# Mutational analysis of a minibinder against a TACK group metallopeptidase

Target sequence: MKLVISRDSYFKAYIVYLILNGNVEYALNLLSKYHNISPPRVRVKRVKGCSRALAVYSLRDKTIYIQSGEYYSNPFVILHEYYHHLRNYGGVHRGTEYKADEYALDFINEYRRVVKSLV

Starting binder sequence: DEEEYEVNPEEIEEAMKKIIKKVKNKKQKKKAKKAFKKVMKAFRKKASKKKIARALRKFLDLEDVKKLQNSGGDYHRLMHSLFLLESSAQ

Predicted complex (target, then binder):
């Protein structure tokens, strides 16, 4: 069985796979190397004043706070907050919540495409 | 600019052997060798991708194997192989 795909599409799919498998820190280290930036910290911790959110990115300590362990392996949640970290390094990644969703969905769509082409 | 990605049993065998050499605990090393033999047997018998993936995951989930995930890249080379196997088995 062979997968023929662009390097970028394979990379995005692999990042999603790693998060799904609970390898979030390794996934974000790889992703940060890809963007040539420092990786954010990741912690499972409830943040006061943010109890409604599934996760929160804190610029102060460059940390993604995941409000419950059940969201730790959720690629949409992780990559959405990662986008807010990414936009702190400027460039083409100027952020809104819409852009954060779009970033996360781009990765997830590549993963879904890889899974479908291999079945 | 498309590339070809496929599972390579020889690369899997090499990476697993390198990891086993790094395992210090005798009990864990014995478990790793047993899991290695199951993976290689599954390849030799041309077992389903799902069966091969389950065997490889058992190897990667061993406590002292998982501790080596940051040592030399062999663990992540196997994770790439597992990704291809599990994705194709869905």
């Amino acid at each position: 069985m062979k997968l023929v795909i662009s390097r970028d599409s394979y990379f995005k799919a692999y990042i999603v796979y790693l998060i799904l498998n609970g390898n979030v820190e390794y996934a974000l280290n790889l992703l940060s190397k890809y963007h040539n930036i420092s990786p954010p910290r990741v912690r499972v911790k409830r943040v006061k004043g943010c109890s409604r959110a599934l996760a929160v990115y804190s610029l102060r300590d460059k940390t993604i706070y995941i409000q419950s362990g059940e969201y730790y392996s959720n690629p949409f949640v992780i990559l959405h907050e990662y986008y807010h970290h990414l936009r702190n390094y400027g460039g083409v990644h100027r952020g809104t919540e819409y852009k954060a969703d779009e970033y996360a969905l781009d990765f997830i769509n590549e993963y879904r495409r890889v899974v479908k082409s291999l079945v | 600019d498309e590339e070809e990605y496929e599972v390579n049993p020889e690369e899997i065998e090499e990476a697993m052997k390198k990891i086993i050499k790094k395992v210090k605990n005798k009990k864990q090393k014995k478990k790793a060798k047993k899991a290695f033999k199951k993976v290689m047997k599954a390849f030799r018998k041309k077992a389903s991708k799902k069966k091969i993936a389950r065997a490889l995951r058992k190897f990667l989930d061993l406590e002292d194997v998982k501790k080596l995930q940051n040592s030399g890249g062999d663990y992540h080379r196997l994770m790439h192989s597992l990704f291809l196997l599990e994705s194709s088995a869905q």

The target was a metallopeptidase, or possibly one domain of it, from the TACK group. Its site combined an N-terminal strand (Leu3 to Ile5) with a helical surface bearing Tyr10, Tyr14, Tyr17 and Tyr26, bordered by Val114, Val115 and Leu118. The 90-residue binder paired its first strand with the target's strand and laid its fifth helix across the tyrosines.

All structures and binding effects described here were computed, and none was measured. Each trial was compared with the template, meaning the best design up to that point. Mutations always refer to binder residues.

## Asp1 to Glu and Leu82 to Phe

There was reason to expect that Asp1 to Glu, together with Leu82 to Phe, made binding much weaker. In the template, Asp1 had only grazed target Ser6 and Arg7, and Leu82, in the fifth helix, had grazed target Tyr17. The variant could not be placed on the target with confidence, so neither mutation could be singled out. Both were discarded.

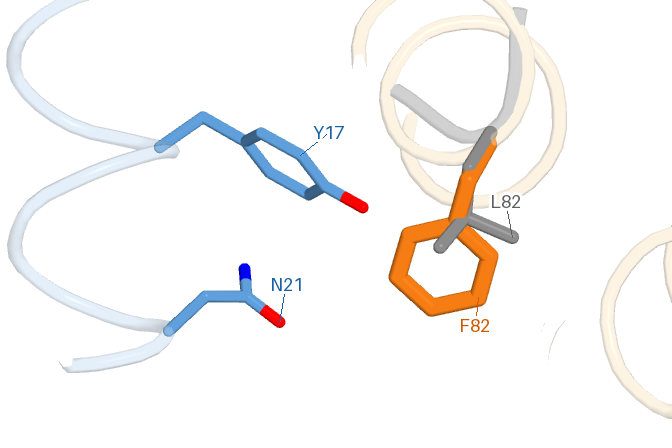
Leu82 to Phe near target Tyr17 and Asn21, with the variant overlaid on the earlier pose (old side chain gray, new one orange, target residues blue). Each close-up shows one of several predicted models, with close polar atoms joined by dashes; the text follows the consensus of the predictions, so the two can differ.

## Tyr5 to Phe

With Tyr5 to Phe in place, predicted binding fell. Like the tyrosine, this strand phenylalanine made a backbone hydrogen bond with target Leu3 and packed against Ile5 and Tyr10. Binder Gln90 lost its distant contact with target Val115, but the local contacts did not explain the cost of removing the hydroxyl. The template was unchanged.

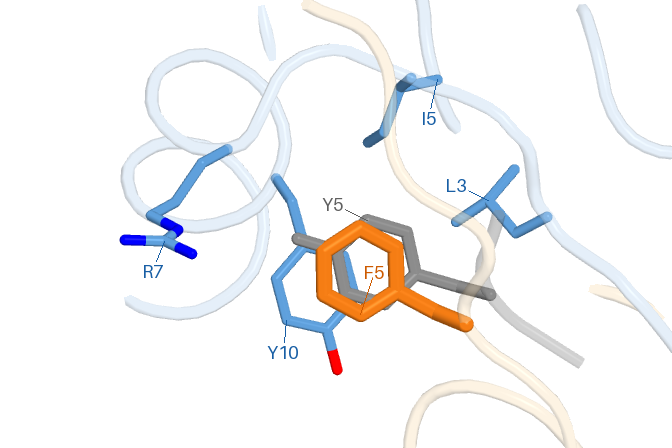
Tyr5 to Phe beside target Leu3, Ile5, Arg7 and Tyr10.

## Ser87 to Ile

Swapped into the template, Ser87 to Ile boosted predicted binding. The serine, late in the fifth helix, had scarcely reached target Val115 and Leu118, whereas isoleucine packed against Leu3, Tyr10 and Val114. A larger nonpolar side chain probably suited this hydrophobic patch better than a small polar one.

Binder Phe83 lost contact with target Tyr111 and Val114, while new hydrogen bonds joined binder Asp1, Arg57 and His80 to target Arg7, Tyr17 and Tyr14, respectively. This variant became the template.

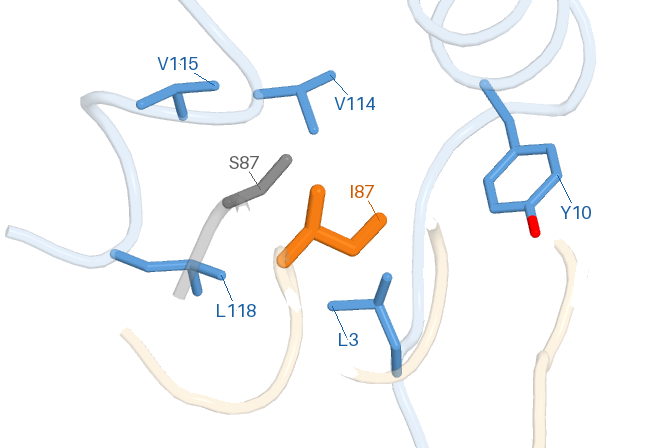
Ser87 to Ile among target Leu3, Tyr10, Val114, Val115 and Leu118.

## Tyr5 to Phe and Ile87 to Thr

Combining Tyr5 to Phe with Ile87 to Thr was expected to make binding much weaker. Phe5 preserved the strand contacts, but Thr87 gave up the packing against target Leu3, Tyr10 and Val114 and only brushed Leu118. Threonine is branched like isoleucine but smaller and polar, so it plausibly covered the patch poorly, although Phe5 may have shared the cost. New contacts from binder His76 to target Tyr26 and Leu30 did not compensate, and the pair was dropped.

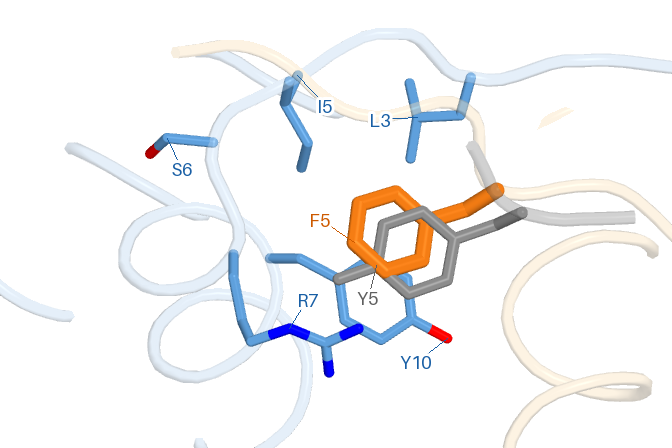
Tyr5 to Phe with target Leu3, Ile5, Ser6, Arg7 and Tyr10.

## Glu3 to Gln and Glu86 to Ile

With Glu3 to Gln and Glu86 to Ile in place, computed binding declined. In the strand, Gln3 kept the backbone hydrogen bond to target Ile5 and the packing against Arg7 but, being neutral, lost the salt bridge to that arginine. In the helix, Glu86 had both hydrogen-bonded to and packed against target Tyr17, which Ile86 hardly reached. Either loss could have been responsible, and both glutamates were retained.

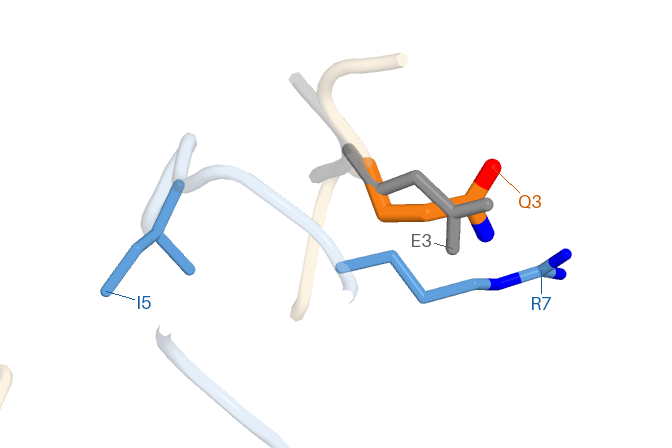
Glu3 to Gln next to target Ile5 and Arg7.

## Gln69 to Glu

Introduced into the template, Gln69 to Glu impaired modelled binding. This loop residue went from slight contact with target Asn23 to a hydrogen bond with it. However, binder Ile87 lost its packing against target Tyr10 and Val114, and Asp1 lost its backbone bond to target Arg7. The peripheral gain may have been outweighed by a poorer fit elsewhere, and Gln69 was kept.

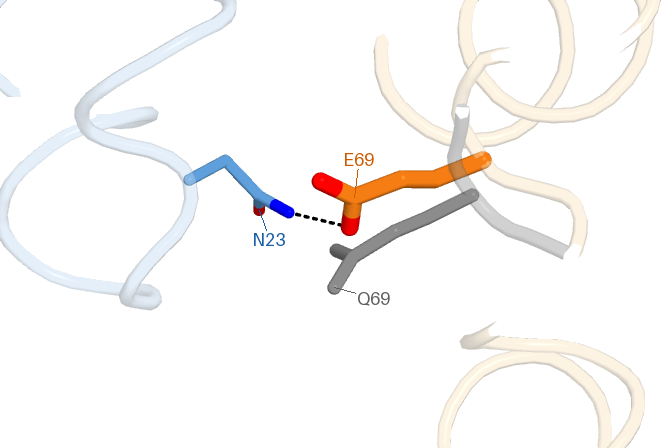
Gln69 to Glu beside target Asn23.

## Glu6 to Ala and Phe83 to Asn

There was reason to expect that Glu6 to Ala with Phe83 to Asn weakened binding greatly. Glu6 had rested against target Lys2, and Phe83 had sat among target Tyr10, Ala13, Tyr14 and Tyr17. No reliable bound structure emerged for the variant, which was rejected. Placing a small amide in that aromatic cluster seemed the likelier cause, but the two mutations were not separated.

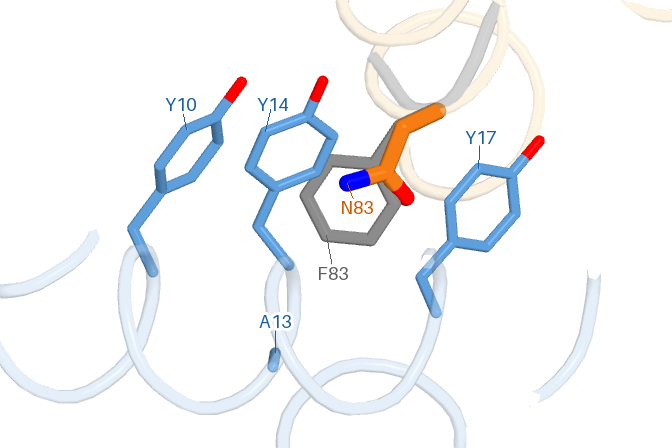
Phe83 to Asn, overlaid on the earlier pose, with target Tyr10, Ala13, Tyr14 and Tyr17.

## Tyr5 to Phe in the Ile87 template

With Tyr5 to Phe as the only change to this template, predicted binding fell. The residue's own contacts were again preserved. Binder Glu4 gained packing against target Val4, and Val7 a backbone bond to target Met1, but Ile87 lost contact with target Tyr10. A subtle shift around Tyr10 was possible, though the cause remained unclear. Tyr5 stayed.

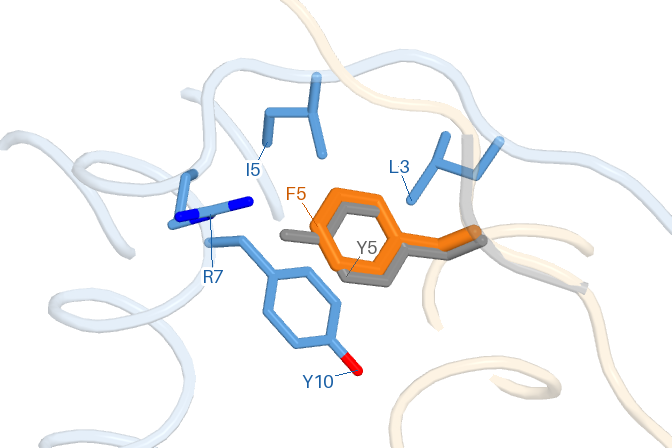
Tyr5 to Phe alongside target Leu3, Ile5, Arg7 and Tyr10.

## Glu6 to Gln

Swapped into the template, Glu6 to Gln left predicted binding essentially unaltered. Glutamine, in the loop after the strand, lay against target Lys2 just as glutamate had. Glu6 had formed no salt bridge there, so its charge was apparently dispensable when a side chain of similar size remained. The mutation was not carried forward.

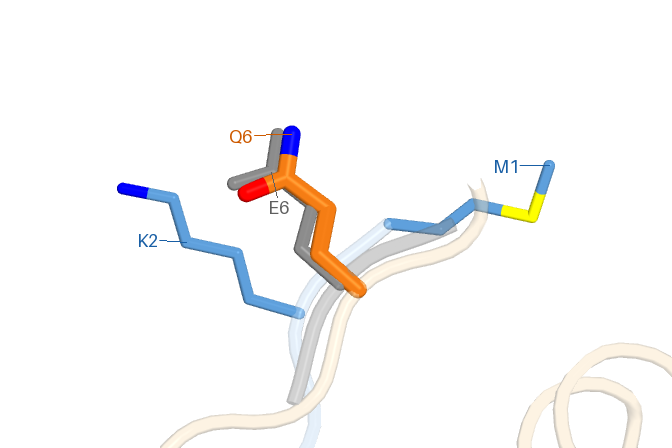
Glu6 to Gln near target Met1 and Lys2.

## Glu86 to Ala

Glu86 to Ala was expected to make binding weaker. The glutamate had accepted a hydrogen bond from target Tyr17 and packed against it, whereas alanine made no lasting contact with the target. This single mutation showed that the side chain contributed to the prediction, without distinguishing the bond from the packing. Glu86 was retained.

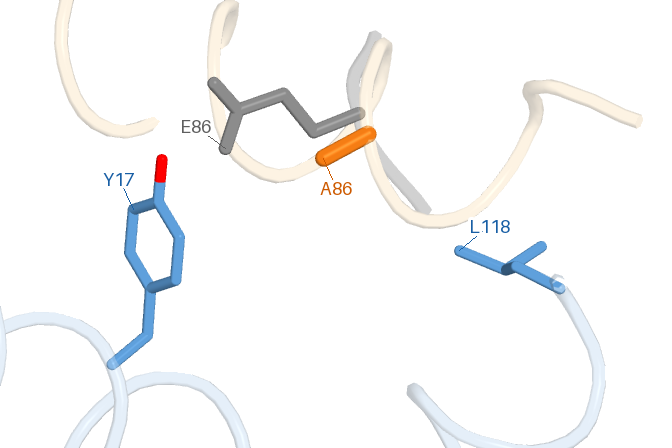
Glu86 to Ala with target Tyr17 and Leu118.

## Asp1 to Gly and Leu82 to Ile

With Asp1 to Gly and Leu82 to Ile in place, modelled binding dropped. Gly1 lost the backbone hydrogen bond to target Arg7, perhaps because glycine loosened the terminus. Ile82 remained as marginal to target Tyr17 as leucine had been, but binder Glu86 no longer packed against that tyrosine. The cost could not be assigned to either mutation, and neither was kept.

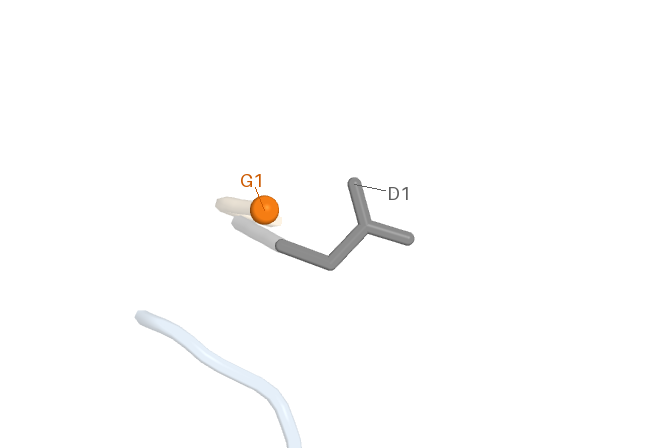
Asp1 to Gly, with no target residue near enough to be drawn.

## Tyr5 to Phe and Glu86 to Met

Swapped in together, Tyr5 to Phe and Glu86 to Met severely impaired predicted binding. Phe5 held the usual strand contacts. Met86 packed against target Tyr17 without hydrogen-bonding to it, and binder Arg57 also lost its bond to that residue, although Met79 gained one involving the backbone. The decline exceeded that for Phe5 alone, suggesting that packing could not replace a polar partner at position 86. The template stood.

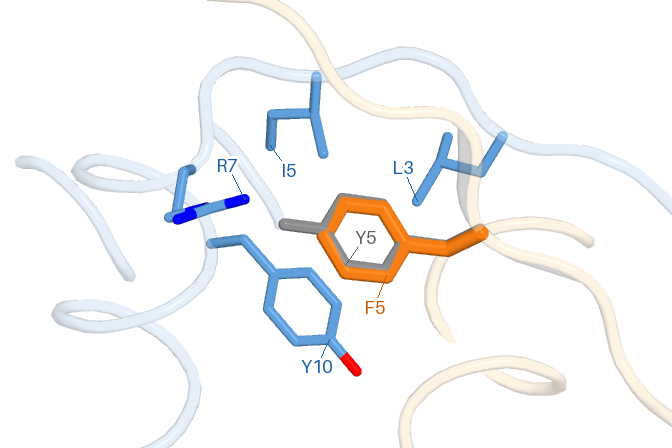
Tyr5 to Phe against target Leu3, Ile5, Arg7 and Tyr10.

## Leu82 to Val and Phe83 to Leu

There was reason to expect that Leu82 to Val with Phe83 to Leu made binding far weaker. Val82 stayed at the fringe of target Tyr17. Leu83 still met target Tyr10, Tyr14 and Tyr17 but no longer reached Ala13. Binder His80 also lost a hydrogen bond to target Tyr14, and Glu86 its packing against Tyr17. Leucine may have filled the cluster less well than a flat ring, though valine, a poorer helix former, could have contributed. Both were discarded.

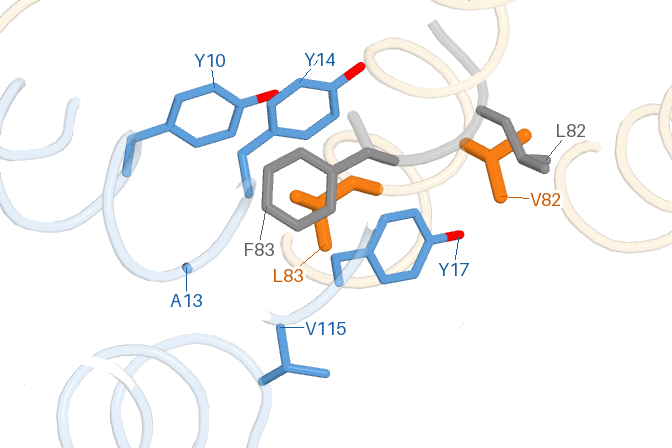
Phe83 to Leu and Leu82 to Val with target Tyr10, Ala13, Tyr14, Tyr17 and Val115.

## Tyr5 to Phe and His76 to Asp

With Tyr5 to Phe and His76 to Asp in place, predicted binding rose. Phe5 kept the contacts of the tyrosine. Early in the fifth helix, His76 had packed against target Tyr26, whereas Asp76 hydrogen-bonded to it, and binder Gln69, Tyr75 and Met79 now packed around the same residue. Binder Asp1 and His80 lost their bonds to target Arg7 and Tyr14, and Met79 left target Asn21.

Since Phe5 alone had been unfavorable in this template, the gain was attributable to adding Asp76. Its short carboxylate side chain probably engaged the tyrosine hydroxyl while leaving room for neighbors to close in. The variant became the template, with both mutations.

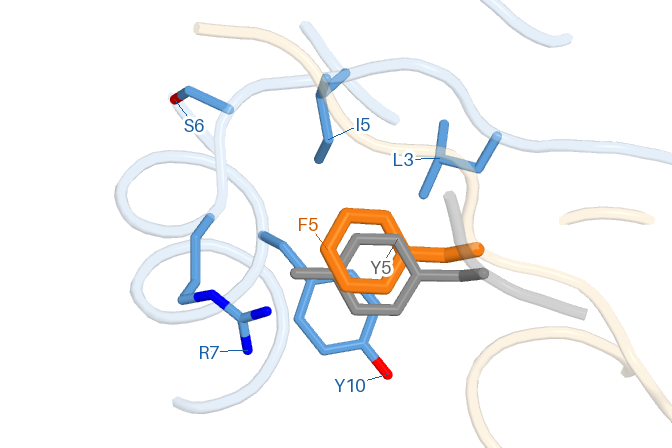
Tyr5 to Phe near target Leu3, Ile5, Ser6, Arg7 and Tyr10.

## Glu4 to Asp and Arg57 to Ala

Introduced into the new template, Glu4 to Asp and Arg57 to Ala did not appreciably alter computed binding. Asp4 preserved the salt bridge to target Lys2 and added packing against it. Ala57, in the third helix, lost the arginine's hydrogen bond to target Asn21 and made no stable contact. Either both changes mattered little or they offset each other. Neither was adopted.

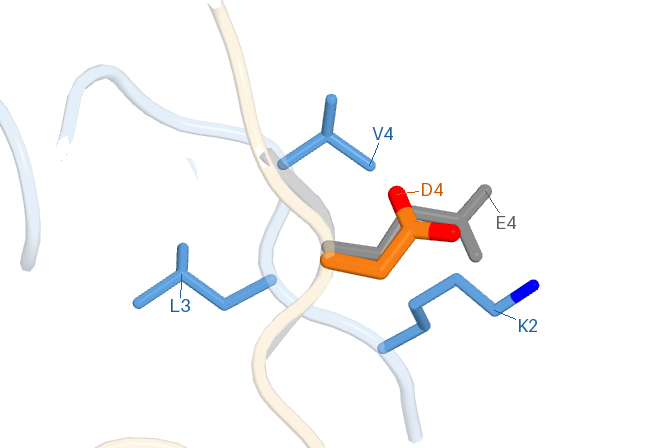
Glu4 to Asp beside target Lys2, Leu3 and Val4.

## Glu3 to Ala and Phe83 to Tyr

Glu3 to Ala combined with Phe83 to Tyr was expected to weaken binding. Ala3 retained the backbone bond to target Ile5 and contact with Arg7, but not the salt bridge. Tyr83 met the same target residues as phenylalanine, and binder Phe5 gained packing against target Leu3 and Arg7. The missing salt bridge was the most visible explanation, although a cost from the added hydroxyl could not be excluded. The template was unchanged.

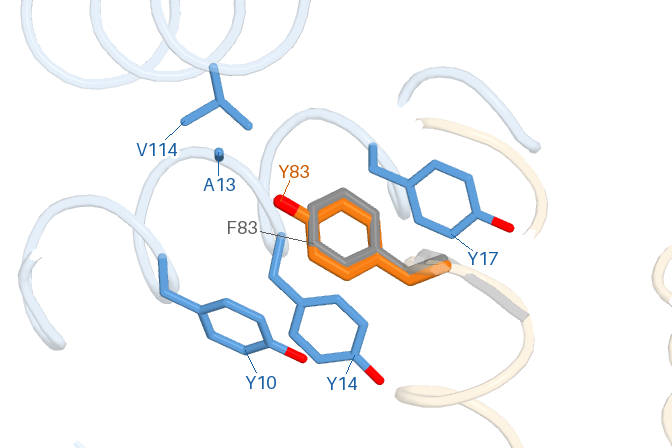
Phe83 to Tyr among target Tyr10, Ala13, Tyr14, Tyr17 and Val114.

## The final design and the preferences of the site

The best design carried Tyr5 to Phe, His76 to Asp and Ser87 to Ile. Its interface was modelled with confidence, and its predicted binding was far better than that of the starting binder.

Final binder sequence: DEEEFEVNPEEIEEAMKKIIKKVKNKKQKKKAKKAFKKVMKAFRKKASKKKIARALRKFLDLEDVKKLQNSGGDYDRLMHSLFLLEISAQ

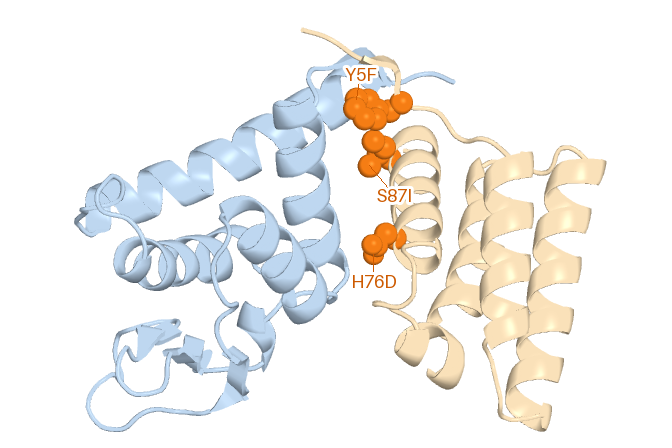
The final complex, with the target pale blue, the binder pale orange and the side chains that differ from the start as orange spheres.

The predictions favored a binder that paired its strand with the target's through the backbones of positions 3 and 5, with acidic residues at 3 and 4 facing target Arg7 and Lys2. Position 5 carried an aromatic ring against target Ile5 and Tyr10. Tyrosine was preferred there in both direct comparisons, so Phe5 was probably a passenger.

Along the fifth helix, the predictions favored aspartate at 76 to hydrogen-bond with target Tyr26, phenylalanine at 83 within the tyrosine cluster, and glutamate at 86 for target Tyr17. Position 87 favored a bulky nonpolar residue, although the isoleucine's partners shifted and it finally rested against target Leu118. Binder Met79 and His80 also met the target's tyrosines but were never varied.

The changes to avoid were small polar residues at 87, nonpolar residues at 86 and glutamate at 69. Losing the ring at 83, neutralizing position 3 and altering positions 1 or 82 also accompanied weaker predicted binding, but each was tested only alongside another mutation.